# Minibinder design against a DUF2321 domain-containing protein

The target was a DUF2321 domain-containing protein from Micromonosporaceae.

Target sequence: MALVRPRFPQHDLIEFKQGFAYYRAAAICRRGHVARSVLTPGDSYPDDSKCVACGALILTGCPSCQMRIRGKRYSQAVLGGSFSRPSFCDCCGAAYPWATKEERIYELENILDEEDMDEADRVFIHDRLRELREAGDLDEKRERQLWTQIRDRSGKFIKSEPVQKIAETLITAAVRNQLSI

Starting binder: MEFLKEAKKFKKRYKRSGRLYRRELKKFYKELGYSEEEQEYLMMEIDYNPDATLEFWDELIEELQ

Folding the sequences together gives this model.
Amino acid sequence: MALVRPRFPQHDLIEFKQGFAYYRAAAICRRGHVARSVLTPGDSYPDDSKCVACGALILTGCPSCQMRIRGKRYSQAVLGGSFSRPSFCDCCGAAYPWATKEERIYELENILDEEDMDEADRVFIHDRLRELREAGDLDEKRERQLWTQIRDRSGKFIKSEPVQKIAETLITAAVRNQLSI
Amino acid sequence: MEFLKEAKKFKKRYKRSGRLYRRELKKFYKELGYSEEEQEYLMMEIDYNPDATLEFWDELIEELQ
Repeated sequence: MALVRPRFPQHDLIEFKQGFAYYRAAAICRRGHVARSVLTPGDSYPDDSKCVACGALILTGCPSCQMRIRGKRYSQAVLGGSFSRPSFCDCCGAAYPWATKEERIYELENILDEEDMDEADRVFIHDRLRELREAGDLDEKRERQLWTQIRDRSGKFIKSEPVQKIAETLITAAVRNQLSI
Repeated sequence: MEFLKEAKKFKKRYKRSGRLYRRELKKFYKELGYSEEEQEYLMMEIDYNPDATLEFWDELIEELQ
């Protein structure tokens, strides 16, 4: 056989949920306050729901692709589960509004490291990301120039259209956040 | 050859961050020859049984070598 065939569920939900680790869904406001790390069927957040802590809009899904926001992880190895607030959609890669500049730079580095860069491209990208990371108070024009140069150069070596869109999303969000604040 | 490289990329990315890019992964499964039903199951399993997803990719990588 050339392909490994996936196992289809052949048993009840109890056995399926108890077999391995699984994730719940979360509700998090646009400023990053966690309303729920575990959404239950009784939880309801209409589209205009507001955070009780700050008044920002509560999100229950990725603004870009509508995939649920990853919540608490349960596994047999960790009693009571564990939660780490995600900064990026685990489906499409889009940054959530609360993702920091440093988190966006790190994530972009990881995405680009998955591509075949020659040494010149690697040096070009790395030098500009380093300037972005190490400079505390770059003027707006310089930061925009650096992001634009990274975007333009990465477009030359990224081969996959879905990956190109992920990189564009990360860079566009970083530029938007810098200019808005 | 390209398939082996792609499978290793998906596994490495997932172990590092838990992230998957849904359109990219679904396209990969389609190119490998999985049916729409198999693709839907594999995409759903990520949420409900991520350890089984990692095991599936290990098996796929072994088959592609």

All structures and effects on binding described here were predicted by computation, and none was measured in a laboratory.

## Helix 1 through the start of helix 2

The first mutant was R13E, in binder helix 1, where the arginine lay against target E114 and formed a salt bridge with it. In the prediction, R13E appeared to compromise binding. The mutant could not be placed reliably on the target, probably because the charge reversal turned attraction to E114 into repulsion. The starting design remained the current lead.

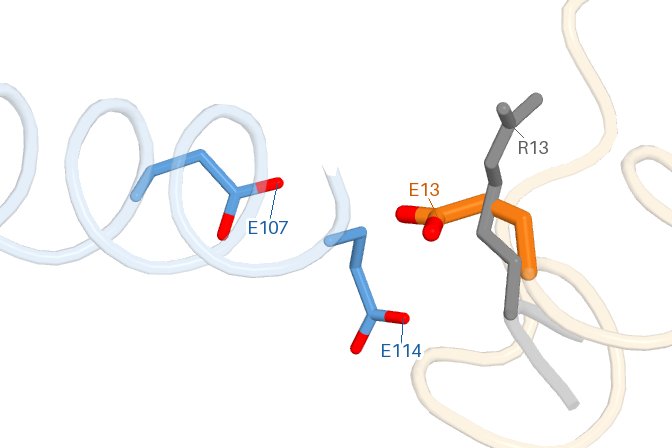
R13E near target E107 and E114, with the old side chain gray, the new one orange and target residues blue. In every panel, a dashed line is a polar contact in that particular model; the text counts only contacts that most of the models share.

R19D changed the loop after helix 1, where the arginine rested on target F88 and paired with E107. Predicted binding fell below that of the current lead, and no dependable pose emerged. Aspartate could not keep that salt bridge, and its charge may have been unwelcome near the target's E107 and D90.

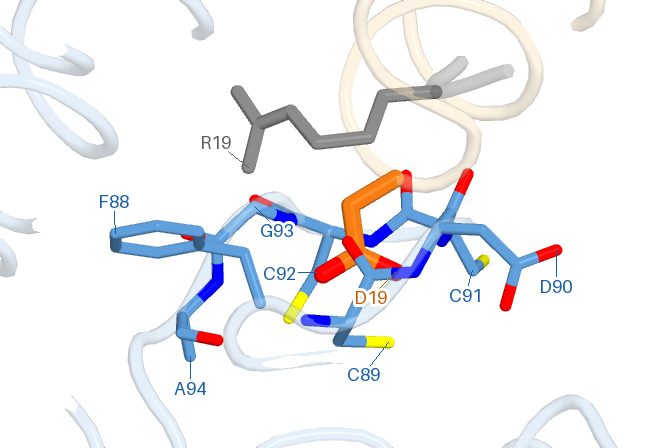
R19D overlaid on the earlier pose, beside target F88, D90 and C91.

K9M replaced a helix 1 lysine that lay against target E114. This binder was predicted to bind more weakly than the current lead, and its placement was uncertain. Methionine kept a long, flexible chain but lacked the positive charge, which plausibly mattered on this acidic surface.

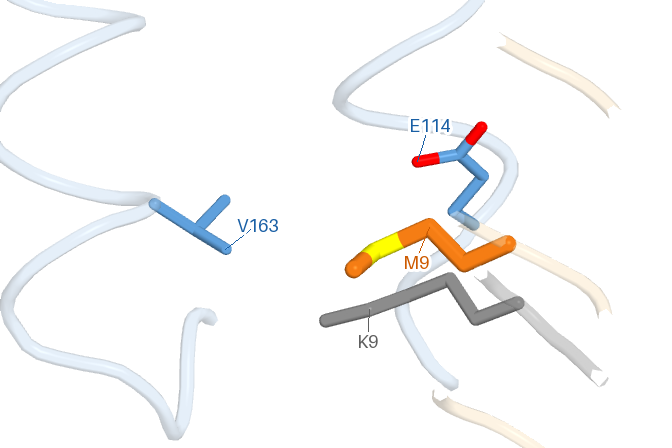
K9M with target E114 and V163.

E24R reversed the charge of a helix 2 residue that touched target P162. The mutant was expected to lose affinity, and it had no trustworthy pose. A contact with proline did not explain why the glutamate was preferred.

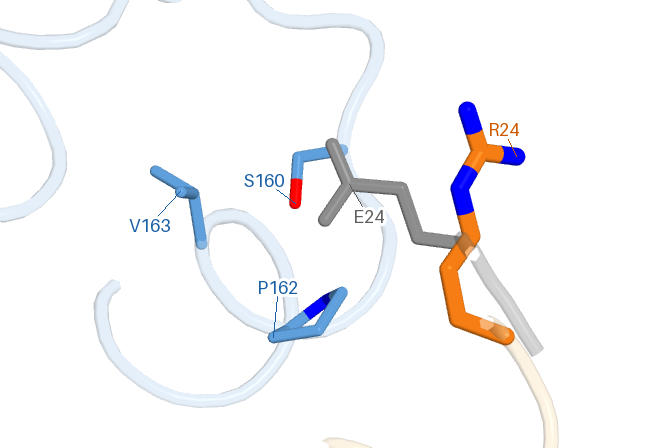
E24R with target S160, P162 and V163.

K9R put arginine in place of the lysine beside target E114. Predicted affinity was about unchanged. The arginine packed against the target's E114 and V163, formed a salt bridge with E115, and hydrogen-bonded to S160 and the E114 backbone. Binder R16, however, lost its salt bridge with E114, so gains and losses may have cancelled. Taken with K9M, this suggested that position 9 needed a positive charge but could take either basic residue. The lysine stayed.

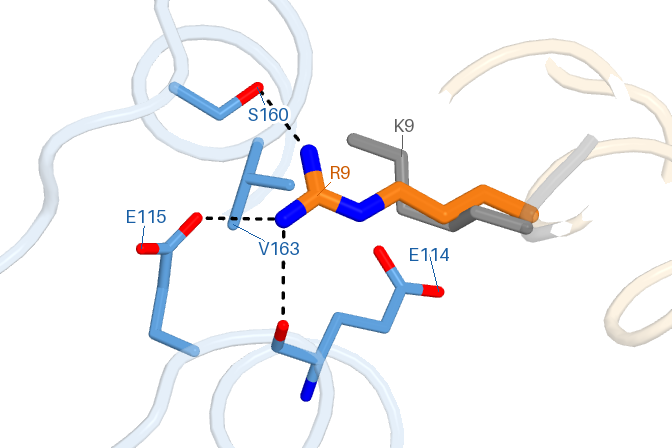
K9R among target E114, E115, S160 and V163.

## The target's N-terminal segment

G33L added a side chain in the loop before binder helix 3, where glycine only grazed target L3. The model left this binder about as able to bind as the current lead. The leucine settled against L3, and binder Y34 and E63 gained hydrogen bonds to the backbone of target R7, while binder Y41 lost touch with target P9. Contacts so near the target's chain end may have been too exposed to add much, and G33L was not kept.

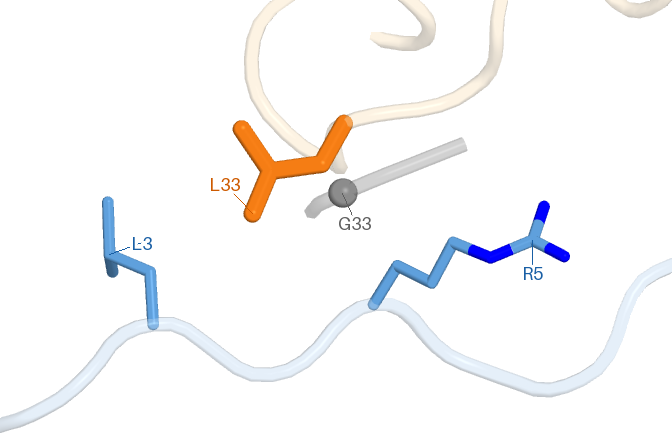
G33L with target L3 and R5.

E45L altered a helix 3 glutamate that had no consistent partner on the target. By the prediction, it appeared to boost binding. The leucine packed against target L13, and binder N49 gained a hydrogen bond to that residue's backbone, although binder Y41 again left target P9. The likely benefit was a nonpolar side chain facing a nonpolar patch where an unpaired charge had been. This mutant became the current lead.

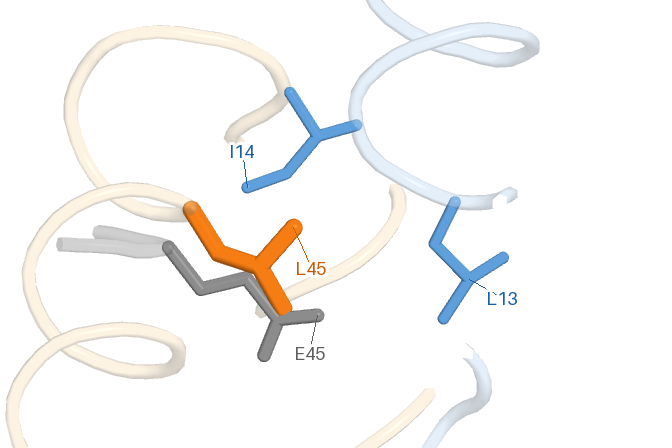
E45L beside target L13 and I14.

## The central loop and its flanks

R13S+E24R+L42Q+P50A changed a residue in each binder helix. R13 had paired with target E114, E24 had brushed P162 and V163, L42 had rested on F8, and P50 had lain against A21 and Y23. The computed result was a large loss relative to the current lead, with no reliable pose. E24R had already been unfavorable alone, and removing a salt bridge and trimming nonpolar contacts could have added to the damage, but the shares could not be separated.

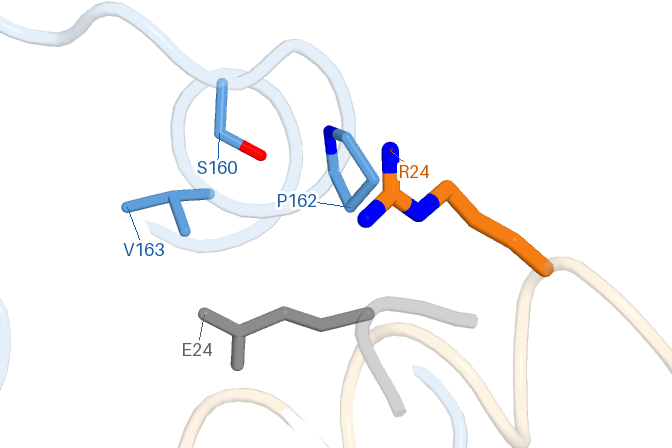
E24R from the combined mutant, overlaid on the earlier pose near target S160, P162 and V163.

R19H returned to the loop arginine that contacted target F88 and E107. This binder was predicted to bind far more weakly than the current lead and could not be positioned with confidence. Histidine is shorter and mostly uncharged, so it probably could not replace the E107 salt bridge, and nothing in this background seemed to compensate.

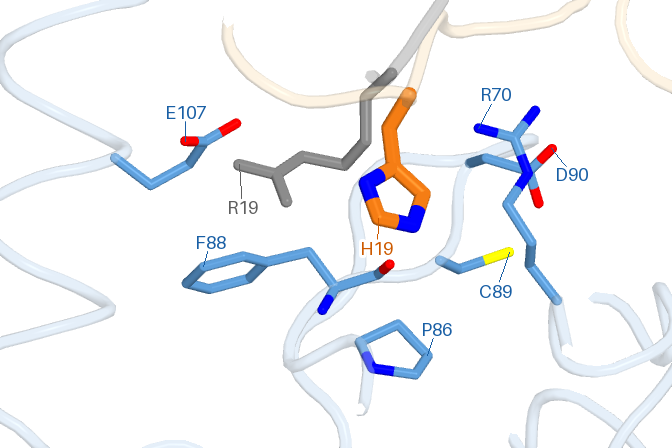
R19H overlaid on the earlier pose, near target F88, D90 and E107.

L20P changed the next loop residue, a leucine in only marginal contact with target D90. The mutant was expected to gain affinity. Proline made just as little contact with D90, but binder D47 acquired a salt bridge with target R70. Because proline restricts the backbone, it may have helped hold the loop in a shape suited to the target. L20P joined E45L in the current lead.

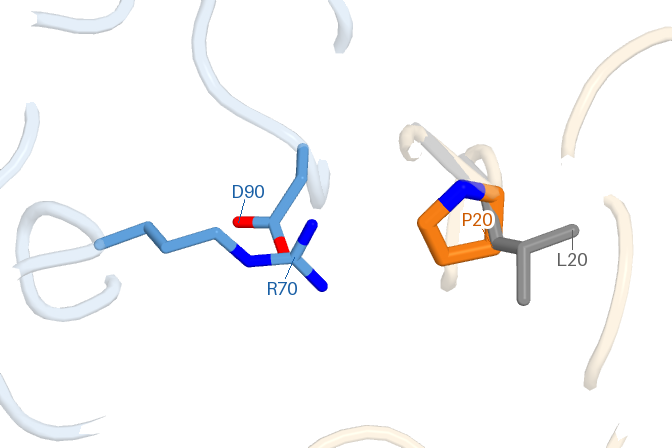
L20P with target R70 and D90.

R16K+P20E+L45I+E63R came next. Binder R16 had lain against target N110, P20 had skimmed D90, L45 had packed on L13 and I14, and E63 had touched P6. The prediction was a steep loss in affinity, without a credible pose. The mutant replaced both residues gained so far and put an acid near target D90, but this comparison could not single out a cause.

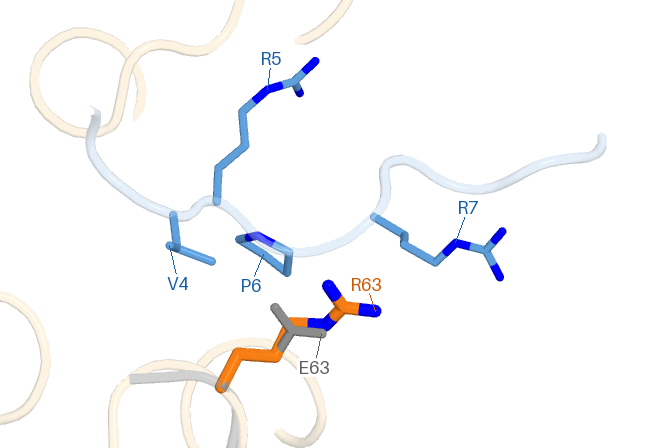
E63R from the combined mutant, overlaid on the earlier pose beside target V4, R5, P6 and R7.

R16K was then tried alone, at the helix 1 position facing target N110. It was predicted to leave the binder much less able to bind. The lysine still touched N110 and even formed a salt bridge with target D113, while binder Y21 lost contact with target D90. These contacts did not explain so large a drop, although arginine's broad, flat end group may have mattered. R16K alone could therefore have accounted for much of the preceding loss.

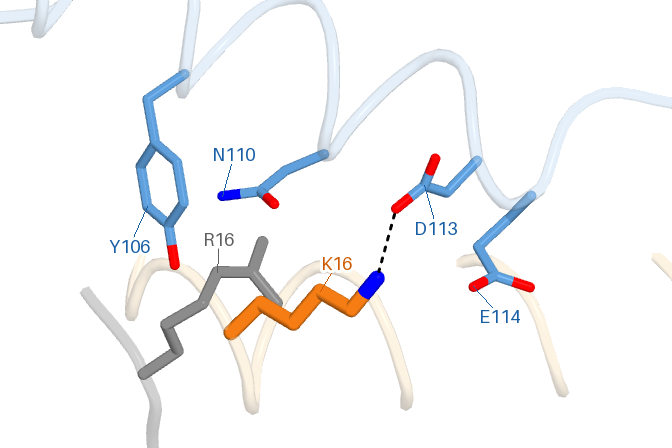
R16K among target Y106, N110, D113 and E114.

## The surface around target D90, and binder helix 4

G18W+R19Y+R22Y+D47Q altered the center of the interface. Binder G18 had made a backbone hydrogen bond to target R70, and R19 had touched F88 and D90 and paired with E107. Binder R22 had formed a salt bridge with D90 and backbone bonds with D90 and C91. Binder D47 had bonded to the backbone of target Y23 and paired with R68 and R70, despite sitting near the like-charged D90.

In the model, the combination appeared to compromise binding severely, and the pose shifted. Binder W18 and Y22 kept their backbone bonds, and Y19 packed on target R70 and F88, but Q47 barely reached the target. Losing the salt bridges at positions 19, 22 and 47 with little replacement at 47 was a plausible cause, though no substitution was isolated.

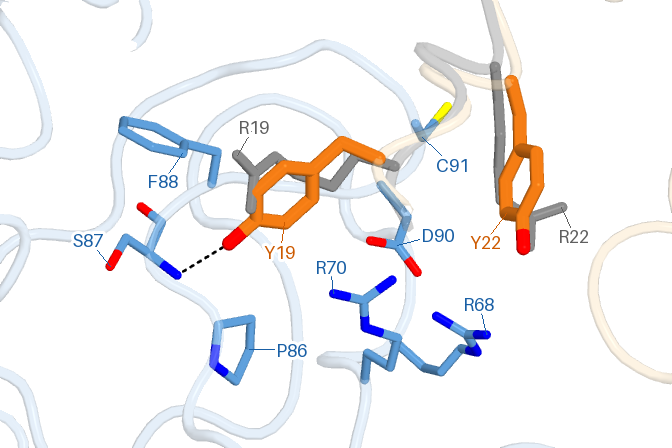
R22Y and R19Y near target R68, R70, F88, D90 and C91.

R19H+R23F+M44W+D47W also changed R19 and D47, which had the contacts just described. Binder R23 in helix 2 had packed on target C91 and bonded to its backbone, and M44 in helix 3 had rested on target I14. Predicted binding showed a gain over the current lead.

W47 kept the backbone bond to target Y23, spread across Y23, A25 and M67 through R70, and hydrogen-bonded to D90. Binder F23 kept its backbone bond and covered the target's C65, C91 and C92. Binder H19 packed on F88 and hydrogen-bonded to D90, whereas W44 only grazed I14. Since R19H alone had been strongly unfavorable in an earlier lead, its effect apparently depended on its surroundings. The wider packing of W47 and F23 may have compensated, but neither was tested alone. All four substitutions entered the current lead.

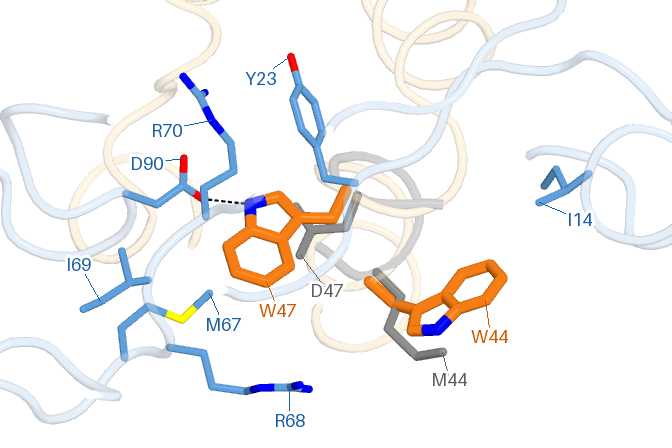
D47W and M44W with target I14, Y23, M67 through R70, and D90.

D51H changed a helix 4 aspartate that had paired with target R73 in the starting design but had no steady contact in the current lead. This binder was predicted to bind far more weakly. The histidine found no regular partner either. Elsewhere, some contacts formed, while binder H19 and R22 lost their side-chain bonds to target D90 and binder Y21 left E107. The effect seemed indirect, perhaps because aspartate stabilized the start of helix 4, and D51 stayed.

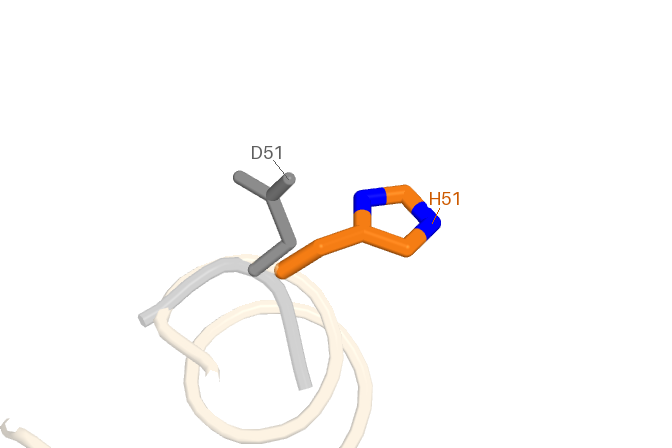
D51H with the earlier binder overlaid on the new pose, and no target residue near enough to be drawn.

## What this target wants from a binder

The best design carried R19H+L20P+R23F+M44W+E45L+D47W. It was predicted to bind far better than the starting design, with a confidently modelled interface.

Final binder: MEFLKEAKKFKKRYKRSGHPYRFELKKFYKELGYSEEEQEYLMWLIWYNPDATLEFWDELIEELQ

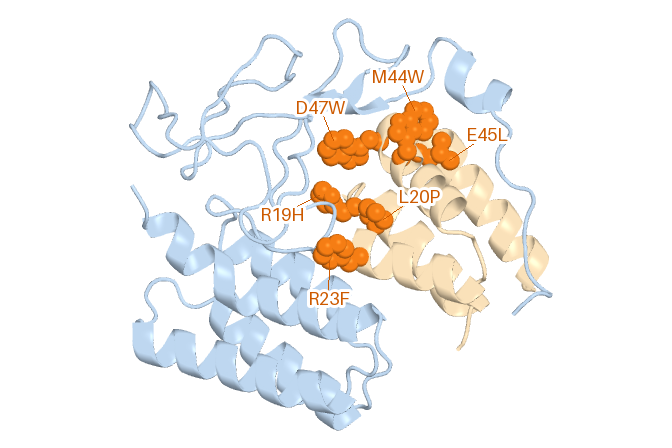
The whole final complex, with the target pale blue, the binder pale orange and side chains that differ from the start as orange spheres.

The predictions favored basic residues along binder helix 1, facing the target's acidic E107, E114 and D116. Position 9 accepted lysine or arginine, position 13 preferred arginine to glutamate, and position 16 strongly preferred arginine to lysine.

At the center, the favored design used backbone hydrogen bonds from binder positions 18, 22, 23 and 47, with proline at 20 and a salt bridge from R22 to target D90. Binder Y21 lay against target I111 and I166, F23 covered the cysteine cluster, and W47 spanned target Y23 through the nearby R68–R70 stretch, though the two new aromatics were supported only as part of a combination. Along the target's N-terminal segment, the predictions favored nonpolar packing, notably leucine at binder position 45, with Y34, L42 and F56 covering target P6, F8 and P9.

The models argued against acids at binder positions 13 and 19, methionine at 9, arginine at 24, and histidine at 19 without accompanying changes. They also favored keeping D51 over histidine, even without a direct contact. Extra contacts alone, as with K9R and G33L, did not ensure better predicted binding.